# Side-chain replacements in a minibinder against Cmr5

The target is the archaeal CRISPR type III-B/RAMP module-associated protein Cmr5.

Target sequence: MQSFSKILLNKQYARIGDGVSNLIYSLALFTATGEVKKTKLPGSILATALKASGLRSRLPSRQDKYGLSDAAEALIGYAWLKGKIEIKDVAISIASLINSKVPLKDNFENLVLGFTLLLKKVVEELSKEVE

Starting minibinder sequence: SLLARLLKNVKYFADLSEDEIDYIIDIIKEEAKKEGFSTSHLDSIREMLKLMARAMRANPANAKKIEKLAKKGGTSDEDLKKALEKLAQ

In silico complex, binder last:
Amino acid sequence: MQSFSKILLNKQYARIGDGVSNLIYSLALFTATGEVKKTKLPGSILATALKASGLRSRLPSRQDKYGLSDAAEALIGYAWLKGKIEIKDVAISIASLINSKVPLKDNFENLVLGFTLLLKKVVEELSKEVE
Amino acid sequence: SLLARLLKNVKYFADLSEDEIDYIIDIIKEEAKKEGFSTSHLDSIREMLKLMARAMRANPANAKKIEKLAKKGGTSDEDLKKALEKLAQ
């Protein structure tokens, strides 16, 4: 396995992870609410999840919010390519954290928690391969 | 309910220490305030996550009991909390 620092900075993995993350997000919204419209996962959710998962220390210190979001997407993209993410299962888990009785804007912390847990699980699964 | 939703995700919480839970919640609170989002229920989430972590630490077999509690319909958050407090002893 490549080092986490190398994975987190890989632009191609980030492009793949952008697609994977948004599919997870759209499926989670559909599962929780019965509807999905054209939506995009806010970068602030992924950036916050990266910080909360403890991965910021693996990055150069001058990363801004967009760099942190890209790093989260890179990890998600890499993990999906390695077969460590079942998109439907992850979407169901995140959907279970969404409060469908409030507007989506009031679900920021629930979505951040869901993606934080995904990132921590991915790190755990990928760390098993080092051995 | 919030607790029922958290209980459905118990497998992701089993490896979290109470210190890790505090770190995660504190980061989320800080960033939610910067983005102008409400943080009003994050302390309830923190309390519930810590209770789940204590229950899992008391007996790893509690994971299956917690999953069963999460699947029960009609159980209030207060009843779920009391059940978790008993498991955490």

All structures and outcomes here come from computer modelling rather than measurement, and real binding may differ.

## Step 1: A14R and I27T

Together, the replacements A14R and I27T are computed to be favorable relative to the starting design. Position 14, in the binder's first helix, makes no lasting contact with the target as either alanine or arginine. Position 27, in the second helix, rests against target Lys51 and Ala52 both before and after the change. Threonine keeps the branched shape of isoleucine while being smaller and more polar, which may suit a spot beside a lysine.

The contacts do not explain the gain, and neither replacement can be credited alone. Both are kept, and this variant becomes the baseline, the best design so far, on which the next change is made.

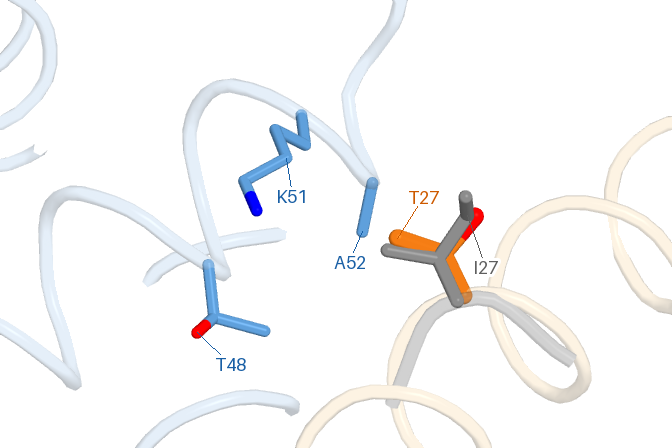
Binder replacement I27T beside target Thr48, Lys51 and Ala52, with the old side chain in gray, the new one in orange and the target's residues in blue. Dashes in these pictures mark polar contacts in a single prediction; the text goes by what most predictions agree on, which may be fewer bonds.

## Step 2: D15N

With D15N, predicted binding is essentially unchanged. Binder Asp15 lies in the loop after the first helix, close to another negative charge, target Glu124. Asparagine is similar in size but neutral, and it forms a hydrogen bond with that glutamate. The exchange looks attractive on paper, but water may already screen the repulsion and compete for the new bond. The baseline retains Asp15.

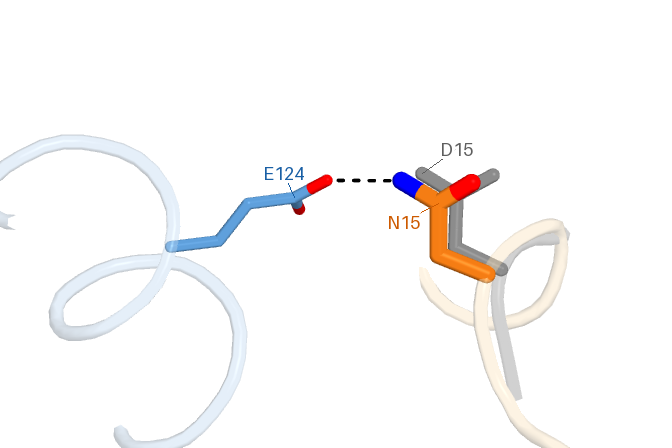
Binder replacement D15N and target Glu124.

## Step 3: L6Q, I28V and E31K

The combination of L6Q, I28V and E31K is predicted to be very harmful, and the model can no longer place the binder with confidence. In the baseline, Leu6 of the first helix only grazes target Leu97 and Leu113. In the binder's second helix, Ile28 nestles against target Glu109, Val112 and Leu113, while Glu31 touches target Thr48 and forms a salt bridge with target Lys51.

Each change has a plausible cost. Glutamine puts a polar group near leucines, valine shortens a hydrophobic contact, and lysine turns a charge attraction into a possible repulsion. This step cannot tell them apart, and all three are discarded.

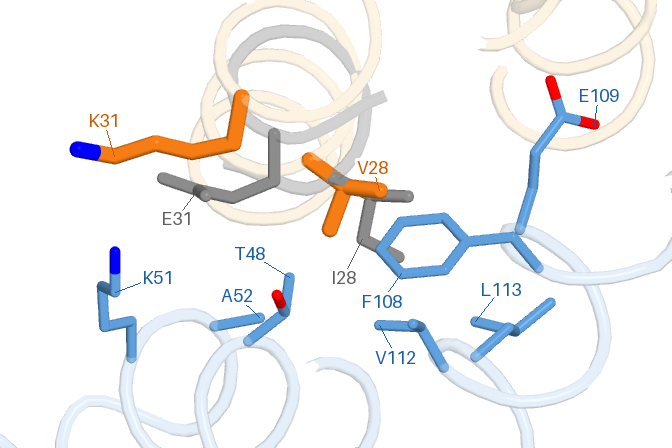
Binder replacements I28V and E31K, with the variant laid onto the earlier design's pose, near target Thr48, Lys51, Glu109, Val112 and Leu113.

## Step 4: E35R

Predicted binding is improved by E35R. In the baseline, Glu35, near the end of the binder's second helix, has no consistent partner on the target. Arginine reaches target Phe108 and lies against it. Its long chain and flat, positively charged tip are well suited to an aromatic ring, which probably accounts for some of the gain.

Elsewhere, binder Ala32 now touches target Glu109, and binder Arg14 comes near the like charge of target Lys121. Arg35 joins the baseline.

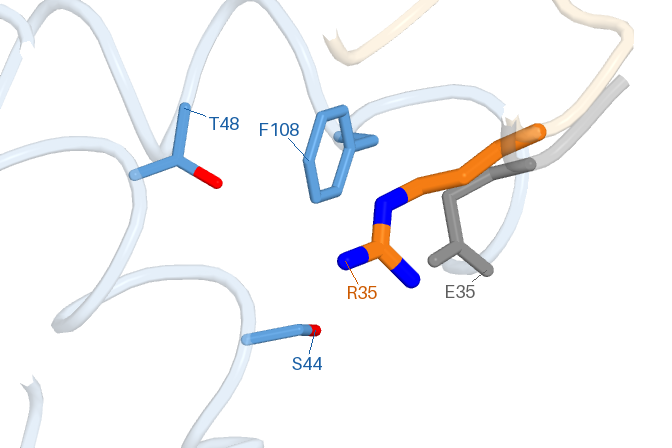
Binder replacement E35R with target Ser44, Thr48 and Phe108.

## Step 5: I28Y

On its own, I28Y is computed to be strongly unfavorable, leaving no reliable model of the complex. Binder Ile28 fits against target Val112, Leu113 and the side chain of Glu109. Tyrosine brings a larger, rigid ring and a hydroxyl group to this mostly nonpolar site. A likely explanation is that the ring cannot be accommodated without pushing the helices apart. Ile28 stays.

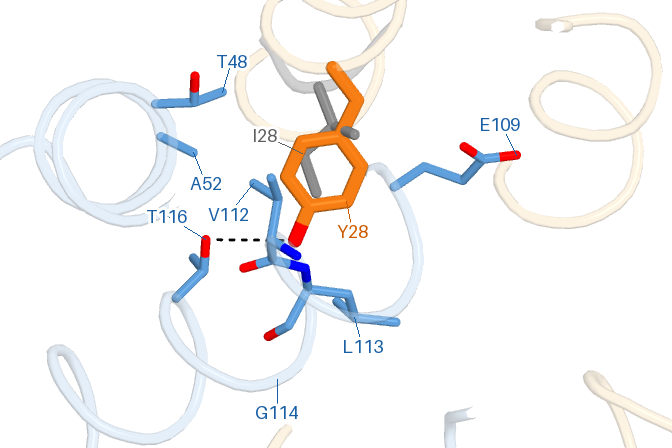
Binder replacement I28Y among target Thr48, Ala52, Glu109, Val112, Leu113 and Thr116.

## Step 6: N9Q

Lengthening the amide side chain with N9Q is expected to hurt. Asn9, in the binder's first helix, hydrogen-bonds to target Ser93 and Ser96. Glutamine keeps a bond to Ser96, bonds to the backbone of Ser93 and also touches target Leu97. Meanwhile, binder Tyr12 gains a hydrogen bond to Ser93, and binder Arg14 is no longer close to target Lys121.

These contacts look no poorer, so they do not explain the decline. Perhaps the longer, more flexible side chain costs more to hold in place. The baseline keeps Asn9.

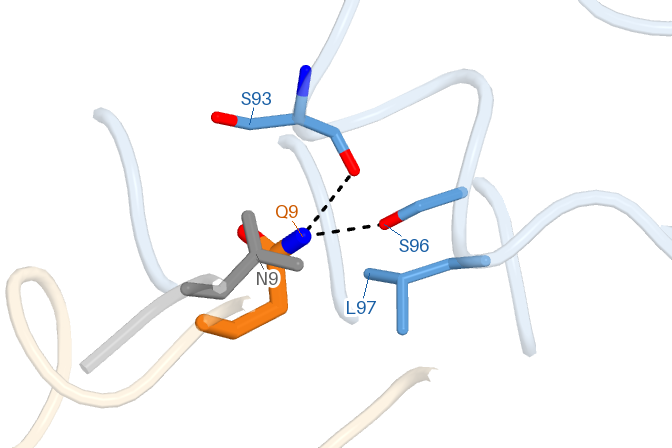
Binder replacement N9Q beside target Ser93, Ser96 and Leu97.

## Step 7: R5Y, I28F and R35H

Making R5Y, I28F and R35H together is expected to hurt badly, and the binder's position becomes uncertain. All three alter existing contacts. Binder Arg5, in the first helix, hydrogen-bonds to the backbone of target Ser96; binder Ile28 occupies the site by target Val112 and Leu113; and binder Arg35 lies on target Phe108.

Phenylalanine at position 28 may present the same problem of shape as tyrosine, though the loss of either arginine could also contribute. None of these replacements is carried forward.

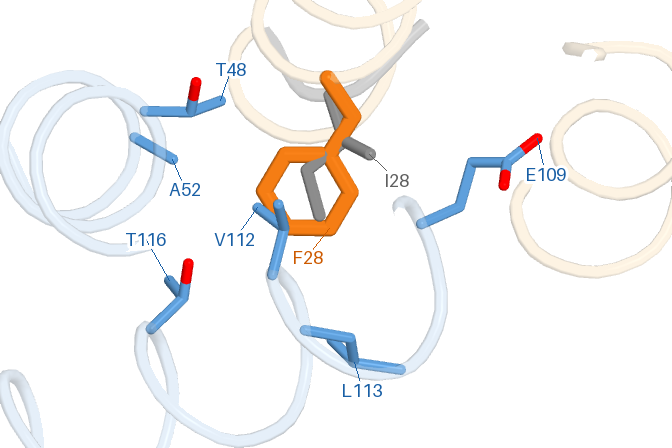
Binder replacement I28F among target Thr48, Ala52, Glu109, Val112, Leu113 and Thr116.

## Step 8: R5M, Y23F and I28L

Predicted binding is sharply reduced by R5M, Y23F and I28L, although each resembles the original side chain in shape or size. Binder Met5 touches target Ser96 and Leu97 but lacks the hydrogen bond that arginine makes to the Ser96 backbone. In the second helix, binder Phe23 still contacts target Ala52 but, having no hydroxyl, loses the bond from tyrosine to the backbone of target Lys51. Binder Leu28 keeps target Val112 and Leu113 while losing touch with Glu109.

The lost hydrogen bonds, the different branching at position 28, or both could be responsible. The baseline is left as it is.

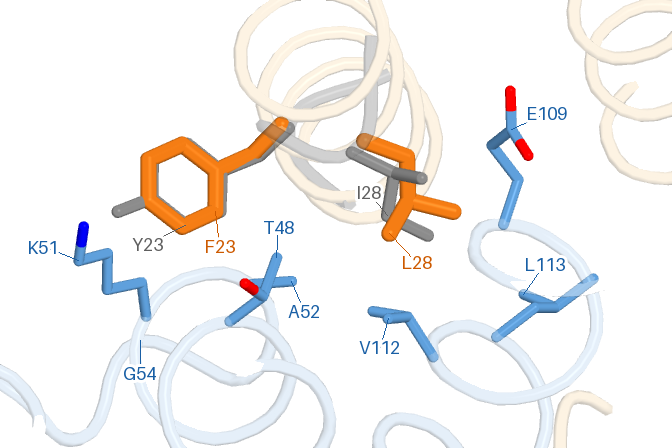
Binder replacements I28L and Y23F near target Lys51, Ala52, Glu109, Val112 and Leu113.

## Step 9: E31S

The replacement E31S is predicted to be harmless, though it brings no clear gain. Binder Glu31 touches target Thr48 and Phe108 and pairs with the charge of target Lys51. Serine gives up the salt bridge, stays in contact with Thr48 and Phe108, and adds a hydrogen bond to Thr48. Either the new bond compensates or the salt bridge contributes little. Glu31 remains in the baseline.

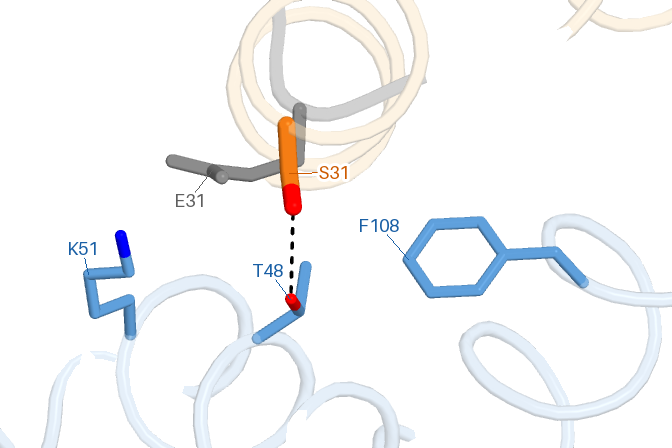
Binder replacement E31S with target Thr48, Lys51 and Phe108.

## Step 10: A32I

A32I leaves predicted binding about where it is. Ala32, in the binder's second helix, touches target Glu109, and the larger isoleucine reaches target Phe108 as well. There is evidently room for it in the model, but the added nonpolar contact may be offset by isoleucine's weaker preference for a helix. The replacement is not adopted.

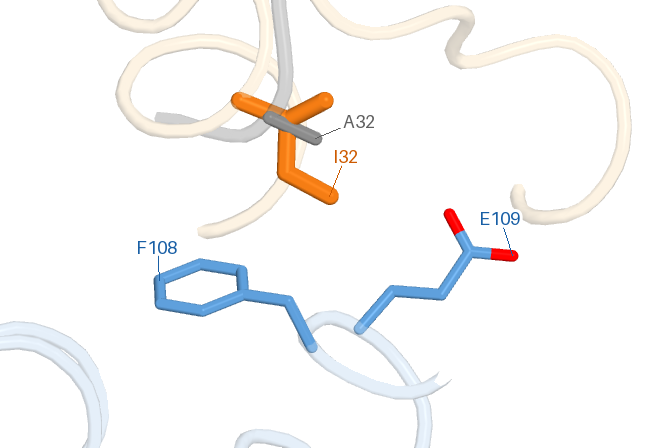
Binder replacement A32I beside target Phe108 and Glu109.

## Step 11: I28S

The single replacement I28S is predicted to be severely harmful, with no dependable binding arrangement found. Serine is small and polar, so it would leave much of the surface of target Glu109, Val112 and Leu113 uncovered. Since both serine and the bulky tyrosine fare poorly as lone changes, this site appears to need a nonpolar side chain of closely matched size. The baseline keeps Ile28.

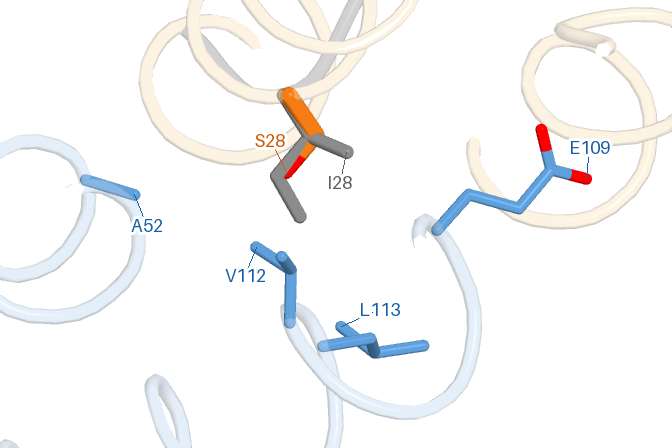
Binder replacement I28S with target Ala52, Glu109, Val112 and Leu113.

## Step 12: F37H

F37H is computed to be strongly favorable. Phe37, in the loop following the binder's second helix, leans on target Phe108. Histidine instead lies against target Glu109 and forms a hydrogen bond with it. Binder Arg14 also ceases to be near target Lys121.

Histidine keeps a flat ring but adds nitrogen atoms that can donate a hydrogen bond to a carboxylate. With binder Arg35 already covering Phe108, this loop position seems better used as a polar partner for Glu109. His37 enters the baseline.

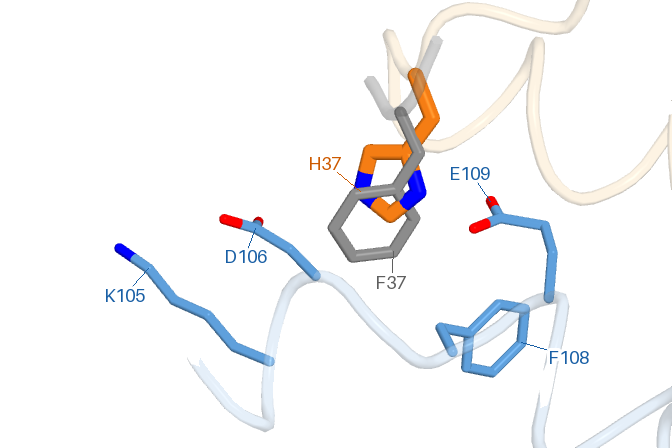
Binder replacement F37H near target Lys105, Asp106, Phe108 and Glu109.

## Step 13: R35E

Restoring the original glutamate with R35E reduces predicted binding. Binder Arg35 lies against target Phe108, whereas glutamate only brushes Phe108 and Ser44.

The neighboring contacts shift too. Binder His37 loses its hydrogen bond to target Glu109, binder Ala32 moves from Glu109 to Phe108, and binder Glu31 trades contact with Phe108 for closer packing against target Lys51. Binder Tyr23 gains a bond to the Lys51 backbone. The result agrees with step 4 and suggests that arginine also helps position the nearby loop. Arg35 is retained.

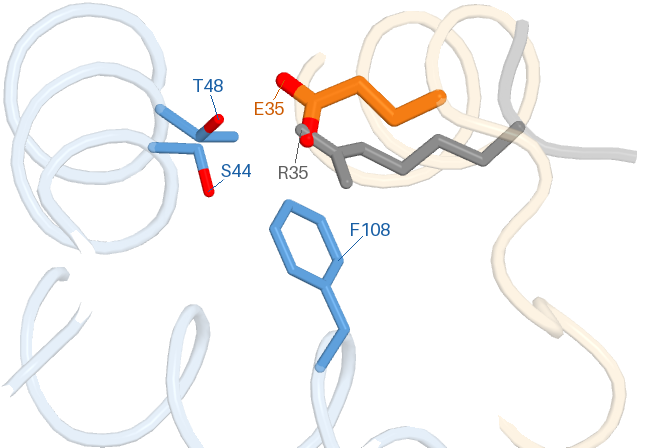
Binder replacement R35E with target Ser44, Thr48 and Phe108.

## Step 14: E31A

Trimming the side chain with E31A is computed to be roughly neutral. Binder Ala31 still touches target Phe108 but loses both the contact with target Thr48 and the salt bridge to target Lys51. Binder Lys34 is also no longer close to the like charge of Lys51, which may offset some of the loss.

As serine and alanine are both tolerated, the salt bridge appears dispensable. With no gain from the change, Glu31 stays.

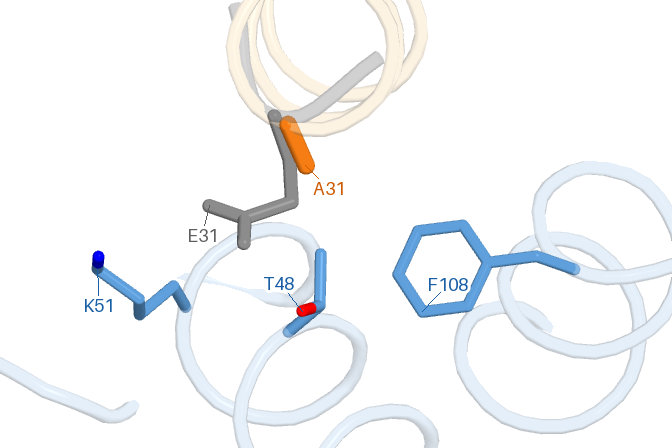
Binder replacement E31A with target Thr48, Lys51 and Phe108.

## Step 15: F13V, L49M and D79Q

As a group, F13V, L49M and D79Q are expected to help. In the binder's first helix, Phe13 rests on target Leu117, which the smaller valine hardly reaches. In the third helix, binder Leu49 has no stable target contact, but methionine extends to target Leu113. Position 79, in the fifth helix, makes no steady contact with either side chain. Binder Ile24 also loses its contact with target Lys120.

Flexible, nonpolar methionine is a reasonable partner for Leu113, and valine may make room for repacking, but the individual contributions are unknown. All three replacements pass into the baseline.

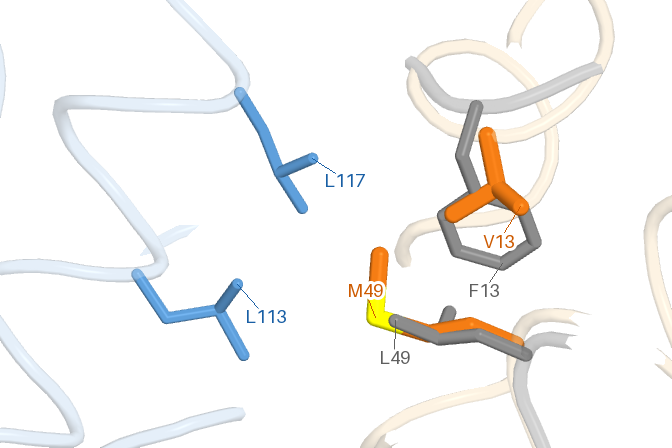
Binder replacements L49M and F13V with target Leu113 and Leu117.

## Step 16: T75L

Predicted binding is little changed by T75L. Position 75 lies in a binder loop away from the target, and neither threonine nor leucine makes a lasting contact. The added hydrophobic surface has no target partner, and the baseline keeps Thr75.

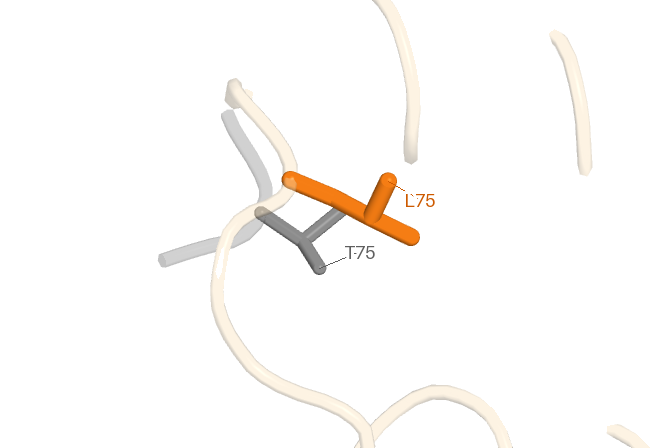
Binder replacement T75L, with no target residue close enough to be drawn.

## The resulting design

The best design is the variant from step 15, which carries F13V, A14R, I27T, E35R, F37H, L49M and D79Q. Its interface is modelled with confidence, and its predicted binding is much improved over the starting design.

Final sequence: SLLARLLKNVKYVRDLSEDEIDYIIDTIKEEAKKRGHSTSHLDSIREMMKLMARAMRANPANAKKIEKLAKKGGTSDEQLKKALEKLAQ

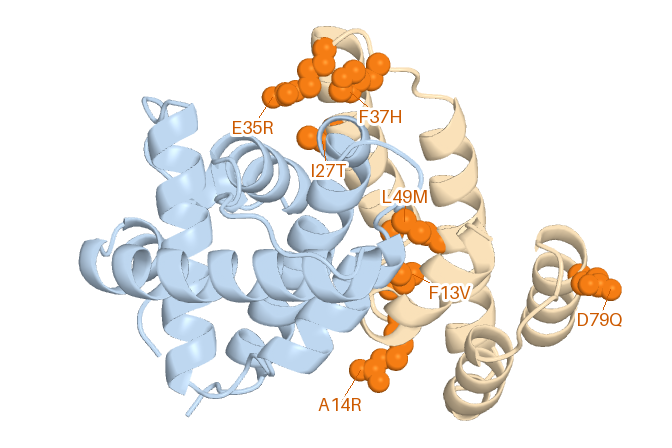
The whole final complex, with the target in pale blue, the binder in pale orange and the side chains that differ from the start as orange spheres.

## What Cmr5 wants from a binder

The predictions favor a closely fitted nonpolar center, with isoleucine at binder position 28 against target Glu109, Val112 and Leu113. Every variant that changes this residue fares much worse, although only tyrosine and serine are tested alone. Binder Ile45 and Met49 also cover Leu113 in the final model.

Beside this center, the predictions favor arginine at binder position 35 against target Phe108, and histidine at 37 as a hydrogen-bond partner for target Glu109. Along the binder's first helix, the short amide of Asn9 is preferred to glutamine for target Ser93 and Ser96. Binder Arg5 on Ser96, Tyr12 on target Leu117 and Lys121, and the salt bridge from Glu20 to target Lys120 also belong to the modelled interface, though their separate value is untested.

Binder positions 15, 31, 32 and 75 tolerate the single replacements tried, and an extra contact does not by itself improve predicted binding. The changes to avoid, according to the predictions, are an aromatic ring or a small polar group at position 28, glutamate at 35 and a longer amide at 9.